Side-chain replacements in a minibinder against a Bacillales N-acetyltransferase

The target was an N-acetyltransferase from Bacillales, with the sequence: MTDIVREATIQDLEQVWQLLKTRGATDSKELAEERILKVIASDDHYLLIAEYEDTIAGYAWAQNYGPHLRSGQMLFRFHDLFVYEQYRHKGIAASLLNSIIHWAKQSGASWLQWNANPTSSSFYYKLGYKSSPEEEEGFPFFELDFTADNK

The starting minibinder had the sequence: SLSPKLDFRIWIAAQDAPDDKEITDLRAQLAHLVETRGLGEEHPKTKAVVKELKKAMNRWQGERDADV

The predicted pose of the binder on its target:
Amino acid sequence: MTDIVREATIQDLEQVWQLLKTRGATDSKELAEERILKVIASDDHYLLIAEYEDTIAGYAWAQNYGPHLRSGQMLFRFHDLFVYEQYRHKGIAASLLNSIIHWAKQSGASWLQWNANPTSSSFYYKLGYKSSPEEEEGFPFFELDFTADNK
Amino acid sequence: SLSPKLDFRIWIAAQDAPDDKEITDLRAQLAHLVETRGLGEEHPKTKAVVKELKKAMNRWQGERDADV
Repeated sequence: MTDIVREATIQDLEQVWQLLKTRGATDSKELAEERILKVIASDDHYLLIAEYEDTIAGYAWAQNYGPHLRSGQMLFRFHDLFVYEQYRHKGIAASLLNSIIHWAKQSGASWLQWNANPTSSSFYYKLGYKSSPEEEEGFPFFELDFTADNK
Repeated sequence: SLSPKLDFRIWIAAQDAPDDKEITDLRAQLAHLVETRGLGEEHPKTKAVVKELKKAMNRWQGERDADV
């Protein structure tokens, strides 16, 4: 295997900034790096990077929003999945997503939720995920339901 | 009131998109129907606003998903 998926560390700060900048970060490097460091340090965030042939190729980010006060149920969101264009179609995005799903399940998620757009949706459908029947538009909603596993 | 799952999903979207006008306006409409008028999740007016709110949330959150 020529790719590695691992948690980002403080040593990855510059490379994570470059990923976010390429993805479309909208504020200063200084402010973005401050947020990246908080995310890396937090147990409620999962920030992964992917390496392909010793080069940073992409990242993913998910968040545990913790228990709902009234029910105790744990909602997780999968926020970001990005692979540099030259490293696409090599299974890297799927590896990142699989690691996010594993983390959510192991962390006690009731649900892992995410949204896609007209460009990204085919990726999830090809992997066998089904969108919610809420709306027929280019912004499908996806959900993994772990509540049967927790009952 | 709203079911915990729906309530949680809406709260999360509000945390992620605090400045989005469409989401903010629809959340205010939903709060009026539920809290002021006492209309439950199953009432047609509540369902209609929830449907529009889900569309706005799905669009806002989906626009931020990147190509892979």

All structures and effects on binding described here were computed rather than measured, and are at best plausible estimates.

1. The replacements R59P and E63L were made together in binder helix 3, and the variant underperformed the starting design in silico. Pro59 still lay against target Phe139, while Leu63 left that ring for a target patch including Phe78, His79 and Trp114. Hydrogen bonds from binder Asp16 to target Tyr65 and from binder Gly62 to target Asn117 were lost. Proline may have strained the helix, although its effect was not isolated. The start remained the working design.

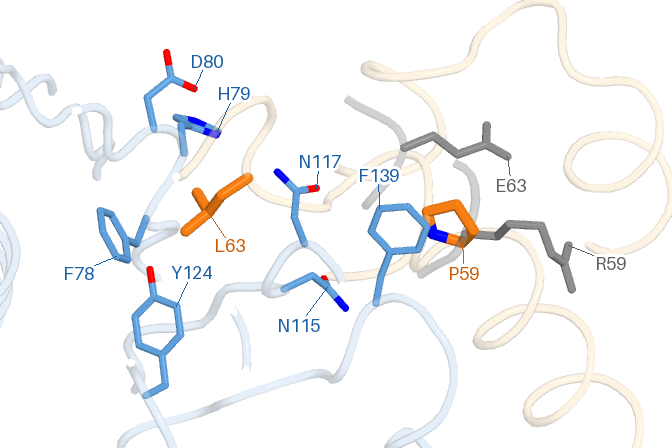
E63L and R59P near target Phe78, His79 and Phe139, with the old binder overlaid on the new pose, old side chains in gray, new ones in orange and target residues in blue. These views use one predicted model apiece and draw its polar contacts as dashes; the discussion ignores those that don't recur across predictions.

2. For F8K, in helix 1, the predicted effect was strongly negative. Binder Phe8 had rested against target Tyr65, Gly66, Pro67, His68 and Leu75, whereas the lysine variant could not be placed reliably on the target. A flexible, charged chain was probably a poor substitute for a ring on this largely nonpolar surface.

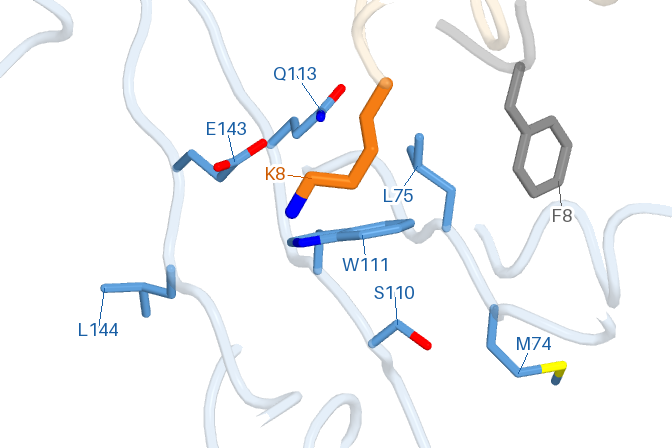
F8K, with the variant superposed on the earlier pose, near target Met74, Leu75 and Trp111.

3. With I12R and G62Y, the modelled interface deteriorated. In helix 1, Arg12 lost isoleucine's contact with target Leu75 and put a positive charge beside target Arg77, which was probably unfavorable. In helix 3, Tyr62 exchanged glycine's backbone hydrogen bond to target Asn117 for packing against Asn117, Pro118 and Phe139. Either change could have been responsible.

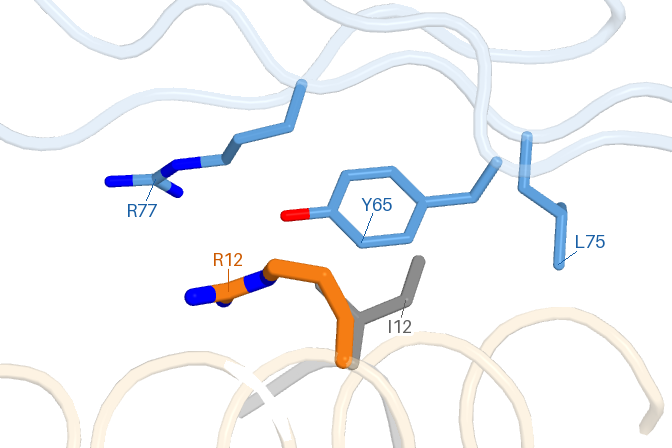
I12R beside target Tyr65, Leu75 and Arg77.

4. Pairing R9W with G62Y gave a variant that underperformed in silico. Binder Trp9 touched target Phe141, as arginine had, and Tyr62 again traded a hydrogen bond for packing. Binder Phe8 moved off target Gly66, Pro67 and His68 and onto Trp111, suggesting that the added bulk had disturbed the seating of helix 1.

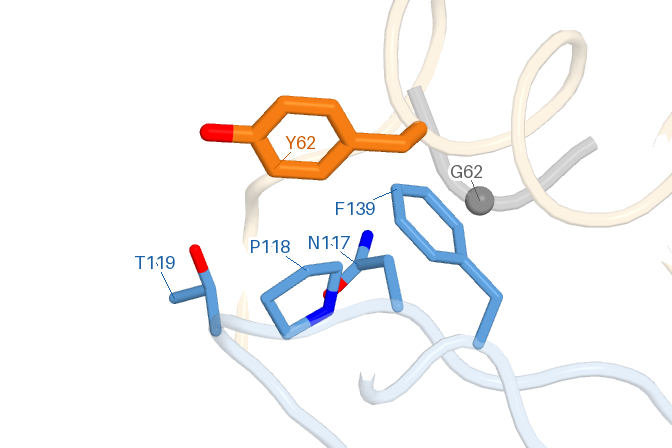
G62Y near target Asn117, Pro118 and Phe139, with the old binder overlaid on the new pose.

5. This step combined K5E, F8K and D67N, and the predicted effect was strongly negative. No dependable arrangement of the complex emerged. Binder Lys5 had formed a salt bridge with target Glu143, which glutamate would be expected to repel, and binder Asp67 had touched target Thr119. Because F8K alone had been similarly disruptive, little could be inferred about the other replacements.

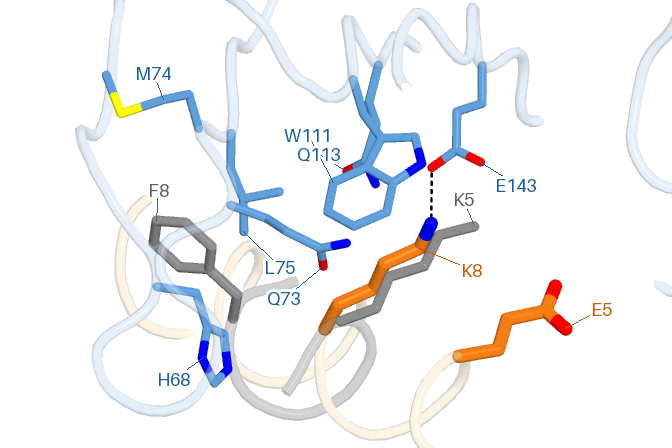
F8K and K5E with target His68, Leu75, Trp111 and Glu143.

6. The modelled interface deteriorated with N58R, in helix 3. Asparagine had formed a hydrogen bond to target Asn115. Arginine instead made a salt bridge with target Glu135, bonded to the backbone of Phe139 and lay against Phe141. The short polar link to Asn115 may therefore have been worth more than the wider reach.

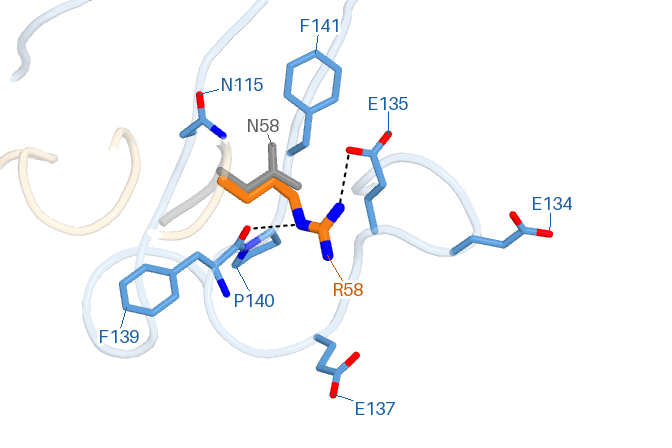
N58R among target Asn115, Glu135, Phe139 and Phe141.

7. A variant carrying F8Y and Q61H outperformed the working design in silico and took its place. Binder Tyr8 preserved aromatic packing and added hydrogen bonds to the backbone of target Tyr65 and Gly66. In helix 3, His61 kept glutamine's contact with target Asn115 and also met target Arg77, while binder Arg9 gained a salt bridge to target Glu135. The contributions of the two replacements could not be separated.

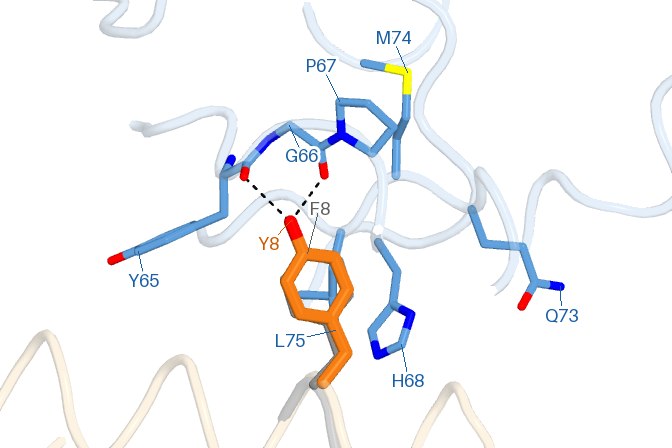
F8Y against target Tyr65, Gly66, His68 and Leu75.

8. R9L and R64D together had a strongly negative predicted effect. Binder Arg9 had engaged target Glu135 and Phe141, and the backbone of binder Arg64 had bonded to target Arg23, but the variant's placement was too uncertain to assign contacts. Leucine cannot form the salt bridge, and the overall loss of positive charge may also have mattered.

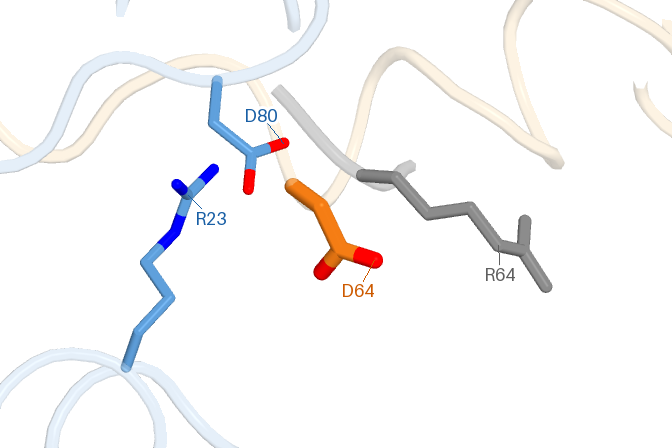
R64D with target Arg23 and Asp80.

9. With D65S, in the binder's C-terminal loop, the modelled interface improved, and the replacement was carried forward. Aspartate had hydrogen-bonded to target Ser120 and Tyr124 and pressed against Asn115 and Ala116. Serine gave these up, kept the backbone bond to target Arg23 and bonded to Asn117. A small neutral residue plausibly avoided the cost of partly burying a charge.

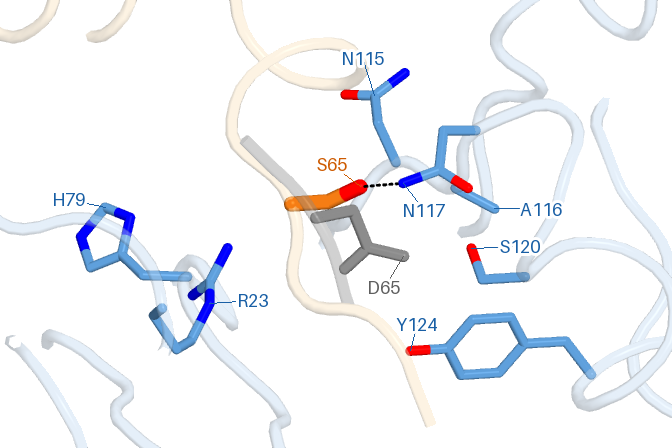
D65S near target Arg23, Asn117, Ser120 and Tyr124.

10. The combination of D7E, H61Q and S65Q underperformed in silico. In helix 1, Glu7 retained the salt bridge to target Arg70 but lost the hydrogen bond to His68. Binder Gln61 no longer touched target Arg77, and binder Gln65 lost the bond to target Arg23 while gaining one to the backbone of His79. Each position surrendered a contact, so none could be singled out.

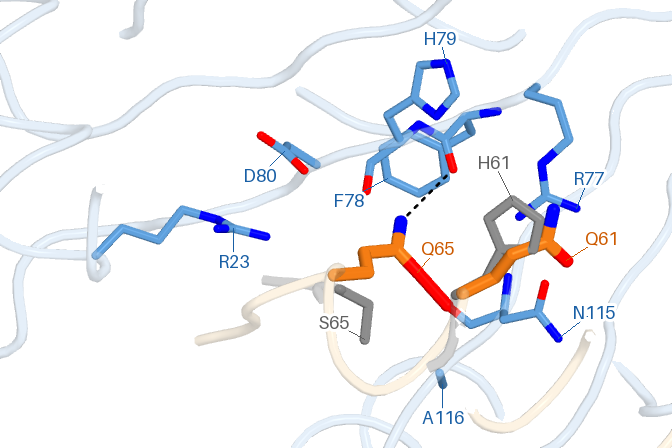
S65Q and H61Q with target Arg23, Arg77, His79 and Asn115.

11. D67N alone had an essentially neutral predicted effect and was not retained. This binder loop residue lost its hydrogen bond to target Thr119 but kept its backbone pairing with target Leu81. Its main chain seemed to matter more than its charge.

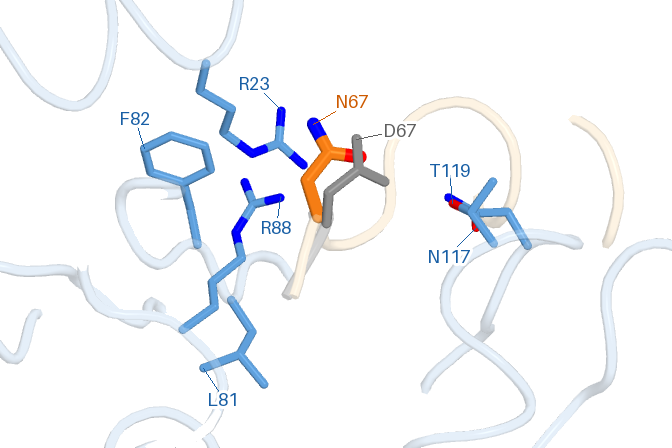
D67N beside target Leu81, Arg88 and Thr119.

12. Y8F, R59V and A66S had a positive predicted effect, and all three entered the working design. Binder Phe8 retained aromatic packing without tyrosine's hydrogen bonds, and Val59 touched target Phe139 as arginine had. Binder Ala66 had rested on target Asp80, Leu81 and Phe82, whereas serine hydrogen-bonded to target Tyr124 and, through its backbone, to Asn117. These polar links may have helped, although the step did not isolate them.

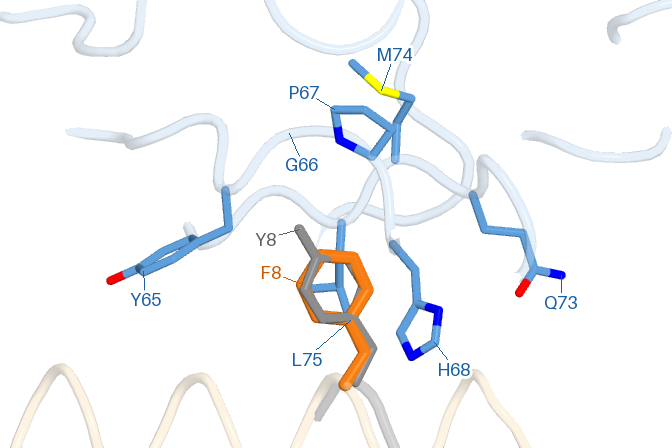
Y8F against target Tyr65, Pro67, His68 and Leu75.

13. On introducing S66Y, the modelled interface deteriorated. Tyrosine left target Asn117 and Tyr124 for Arg23, and the neighboring binder residues Ser65 and Asp67 both lost their backbone pairing with target Leu81. The ring was probably too large for the space that serine had occupied.

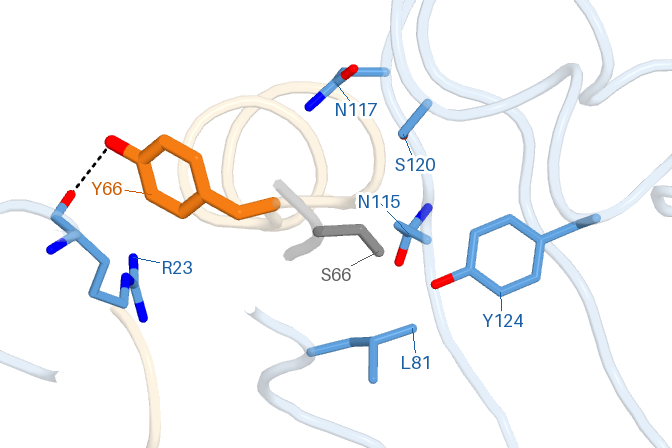
S66Y among target Arg23, Leu81, Asn117 and Tyr124.

14. The variant with P4L and S66L underperformed by a wide margin in silico. In helix 1, Leu4 extended proline's contact with target Ser71 to His68 and Gln73, but binder Phe8 slipped off target Tyr65 and Pro67. Binder Leu66 lost serine's hydrogen bonds and only grazed the target. This was consistent with a preference for a small residue there, though P4L may have contributed.

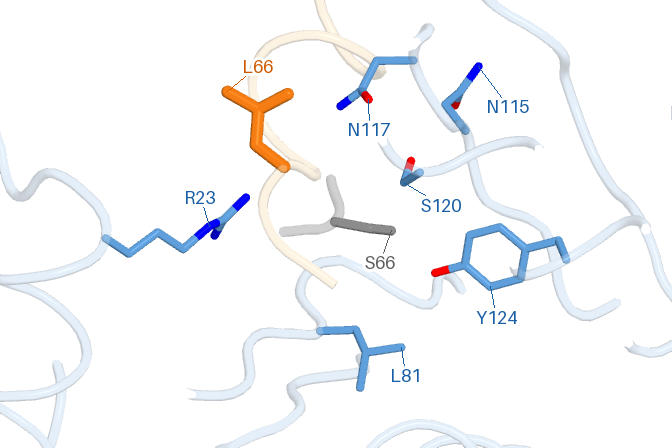
S66L near target Arg23, Leu81, Asn117 and Tyr124.

15. With W11L, H61W and G62Y, the modelled interface deteriorated sharply. Binder Trp11 had lain against target Tyr65, whereas leucine found no lasting contact. Trp61 kept histidine's partners, and Tyr62 again replaced a backbone bond to target Asn117 with packing. Binder Ser65 lost its bonds to target Leu81 and Asn115, suggesting that bulk in helix 3 had displaced the adjoining loop.

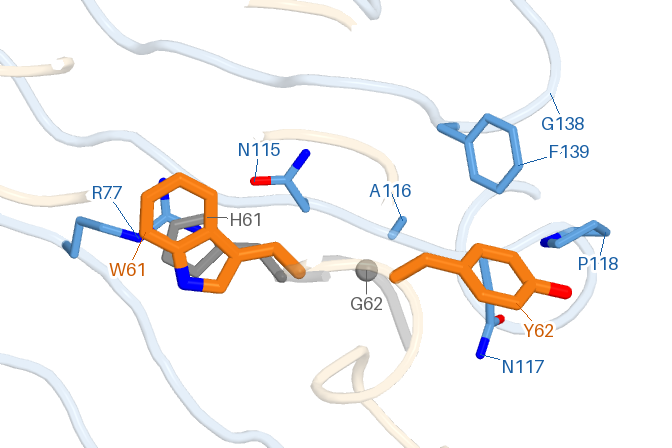
G62Y and H61W with target Arg77, Asn115, Asn117 and Phe139.

16. The predicted effect of F8V with R9K was strongly negative. Binder Val8 reached only target His68 and Leu75, leaving Tyr65, Gly66 and Pro67. Binder Lys9 stayed on target Phe141 but lacked the salt bridge to Glu135, and binder Asp7 lost its bond to target His68. Valine was probably too small to stand in for a ring, although the lost salt bridge offered another explanation.

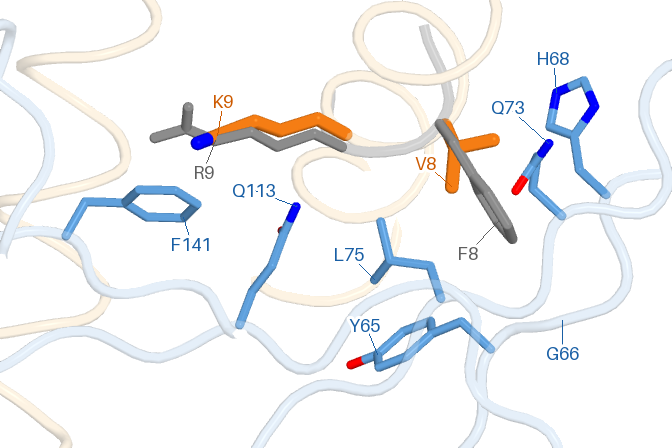
F8V and R9K near target Tyr65, His68, Leu75 and Phe141.

17. I12Y and D16E, both in helix 1, produced a variant that greatly underperformed in silico. Tyr12 gained a hydrogen bond to target Arg77 but lost contact with Leu75, and binder His61 separated from Arg77. Glu16 did not maintain aspartate's bond to target Tyr65. The longer side chains may have fitted poorly, but their effects were not separable.

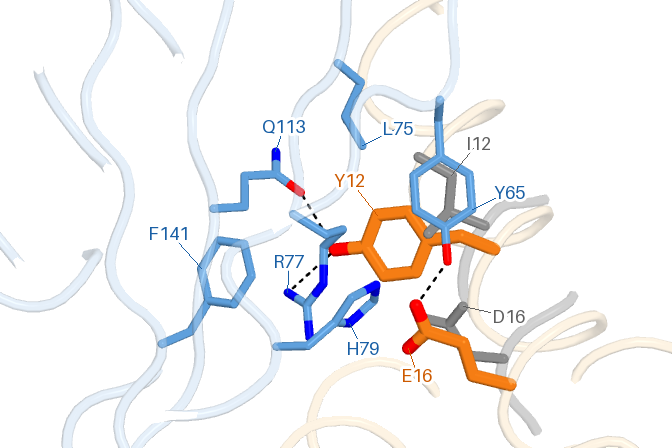
I12Y and D16E beside target Tyr65, Leu75 and Arg77.

The best design overall was that of step 12. It differed from the start by R59V, Q61H, D65S and A66S, far outperformed it in silico and had a confidently predicted interface. Its sequence was: SLSPKLDFRIWIAAQDAPDDKEITDLRAQLAHLVETRGLGEEHPKTKAVVKELKKAMNVWHGERSSDV

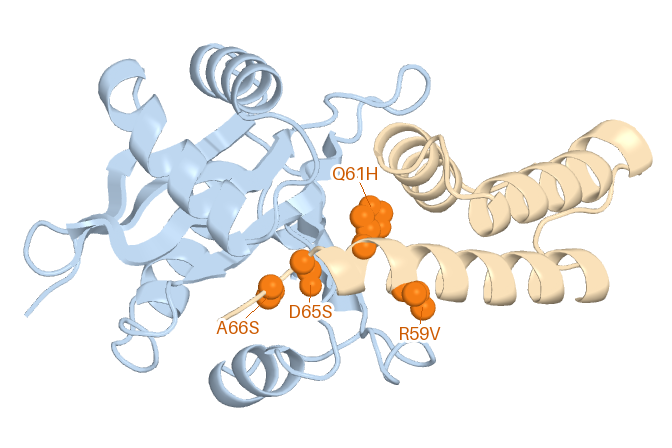
The final complex, with the target in pale blue, the binder in pale orange and side chains that differ from the start as orange spheres.

Taken together, the predictions favored an aromatic residue, phenylalanine or tyrosine, at binder position 8, against the target loop from Tyr65 to His68 and nearby Leu75. Around it, the best design kept aliphatic Ile12 on target Leu75, Trp11 and Asp16 on target Tyr65, and the charges of Lys5, Asp7 and Arg9 opposite target Glu143, Arg70 and Glu135, respectively. These surrounding preferences were less certain, because the positions were only varied in combinations.

In helix 3 and the terminal loop, the predictions favored compact residues: Asn58 bonded to target Asn115, and serines at binder positions 65 and 66, in a loop whose backbone paired with target Leu81. Val59 on target Phe139 and His61 on target Arg77 accompanied improvements without being tested alone, while binder position 67 accepted aspartate or asparagine. The clearest things to avoid in the binder were lysine at position 8, arginine at 58, aspartate at 65 and bulk at 66. Proline at 59, larger residues at 12 and tyrosine in place of Gly62 appeared only in combinations that underperformed in silico.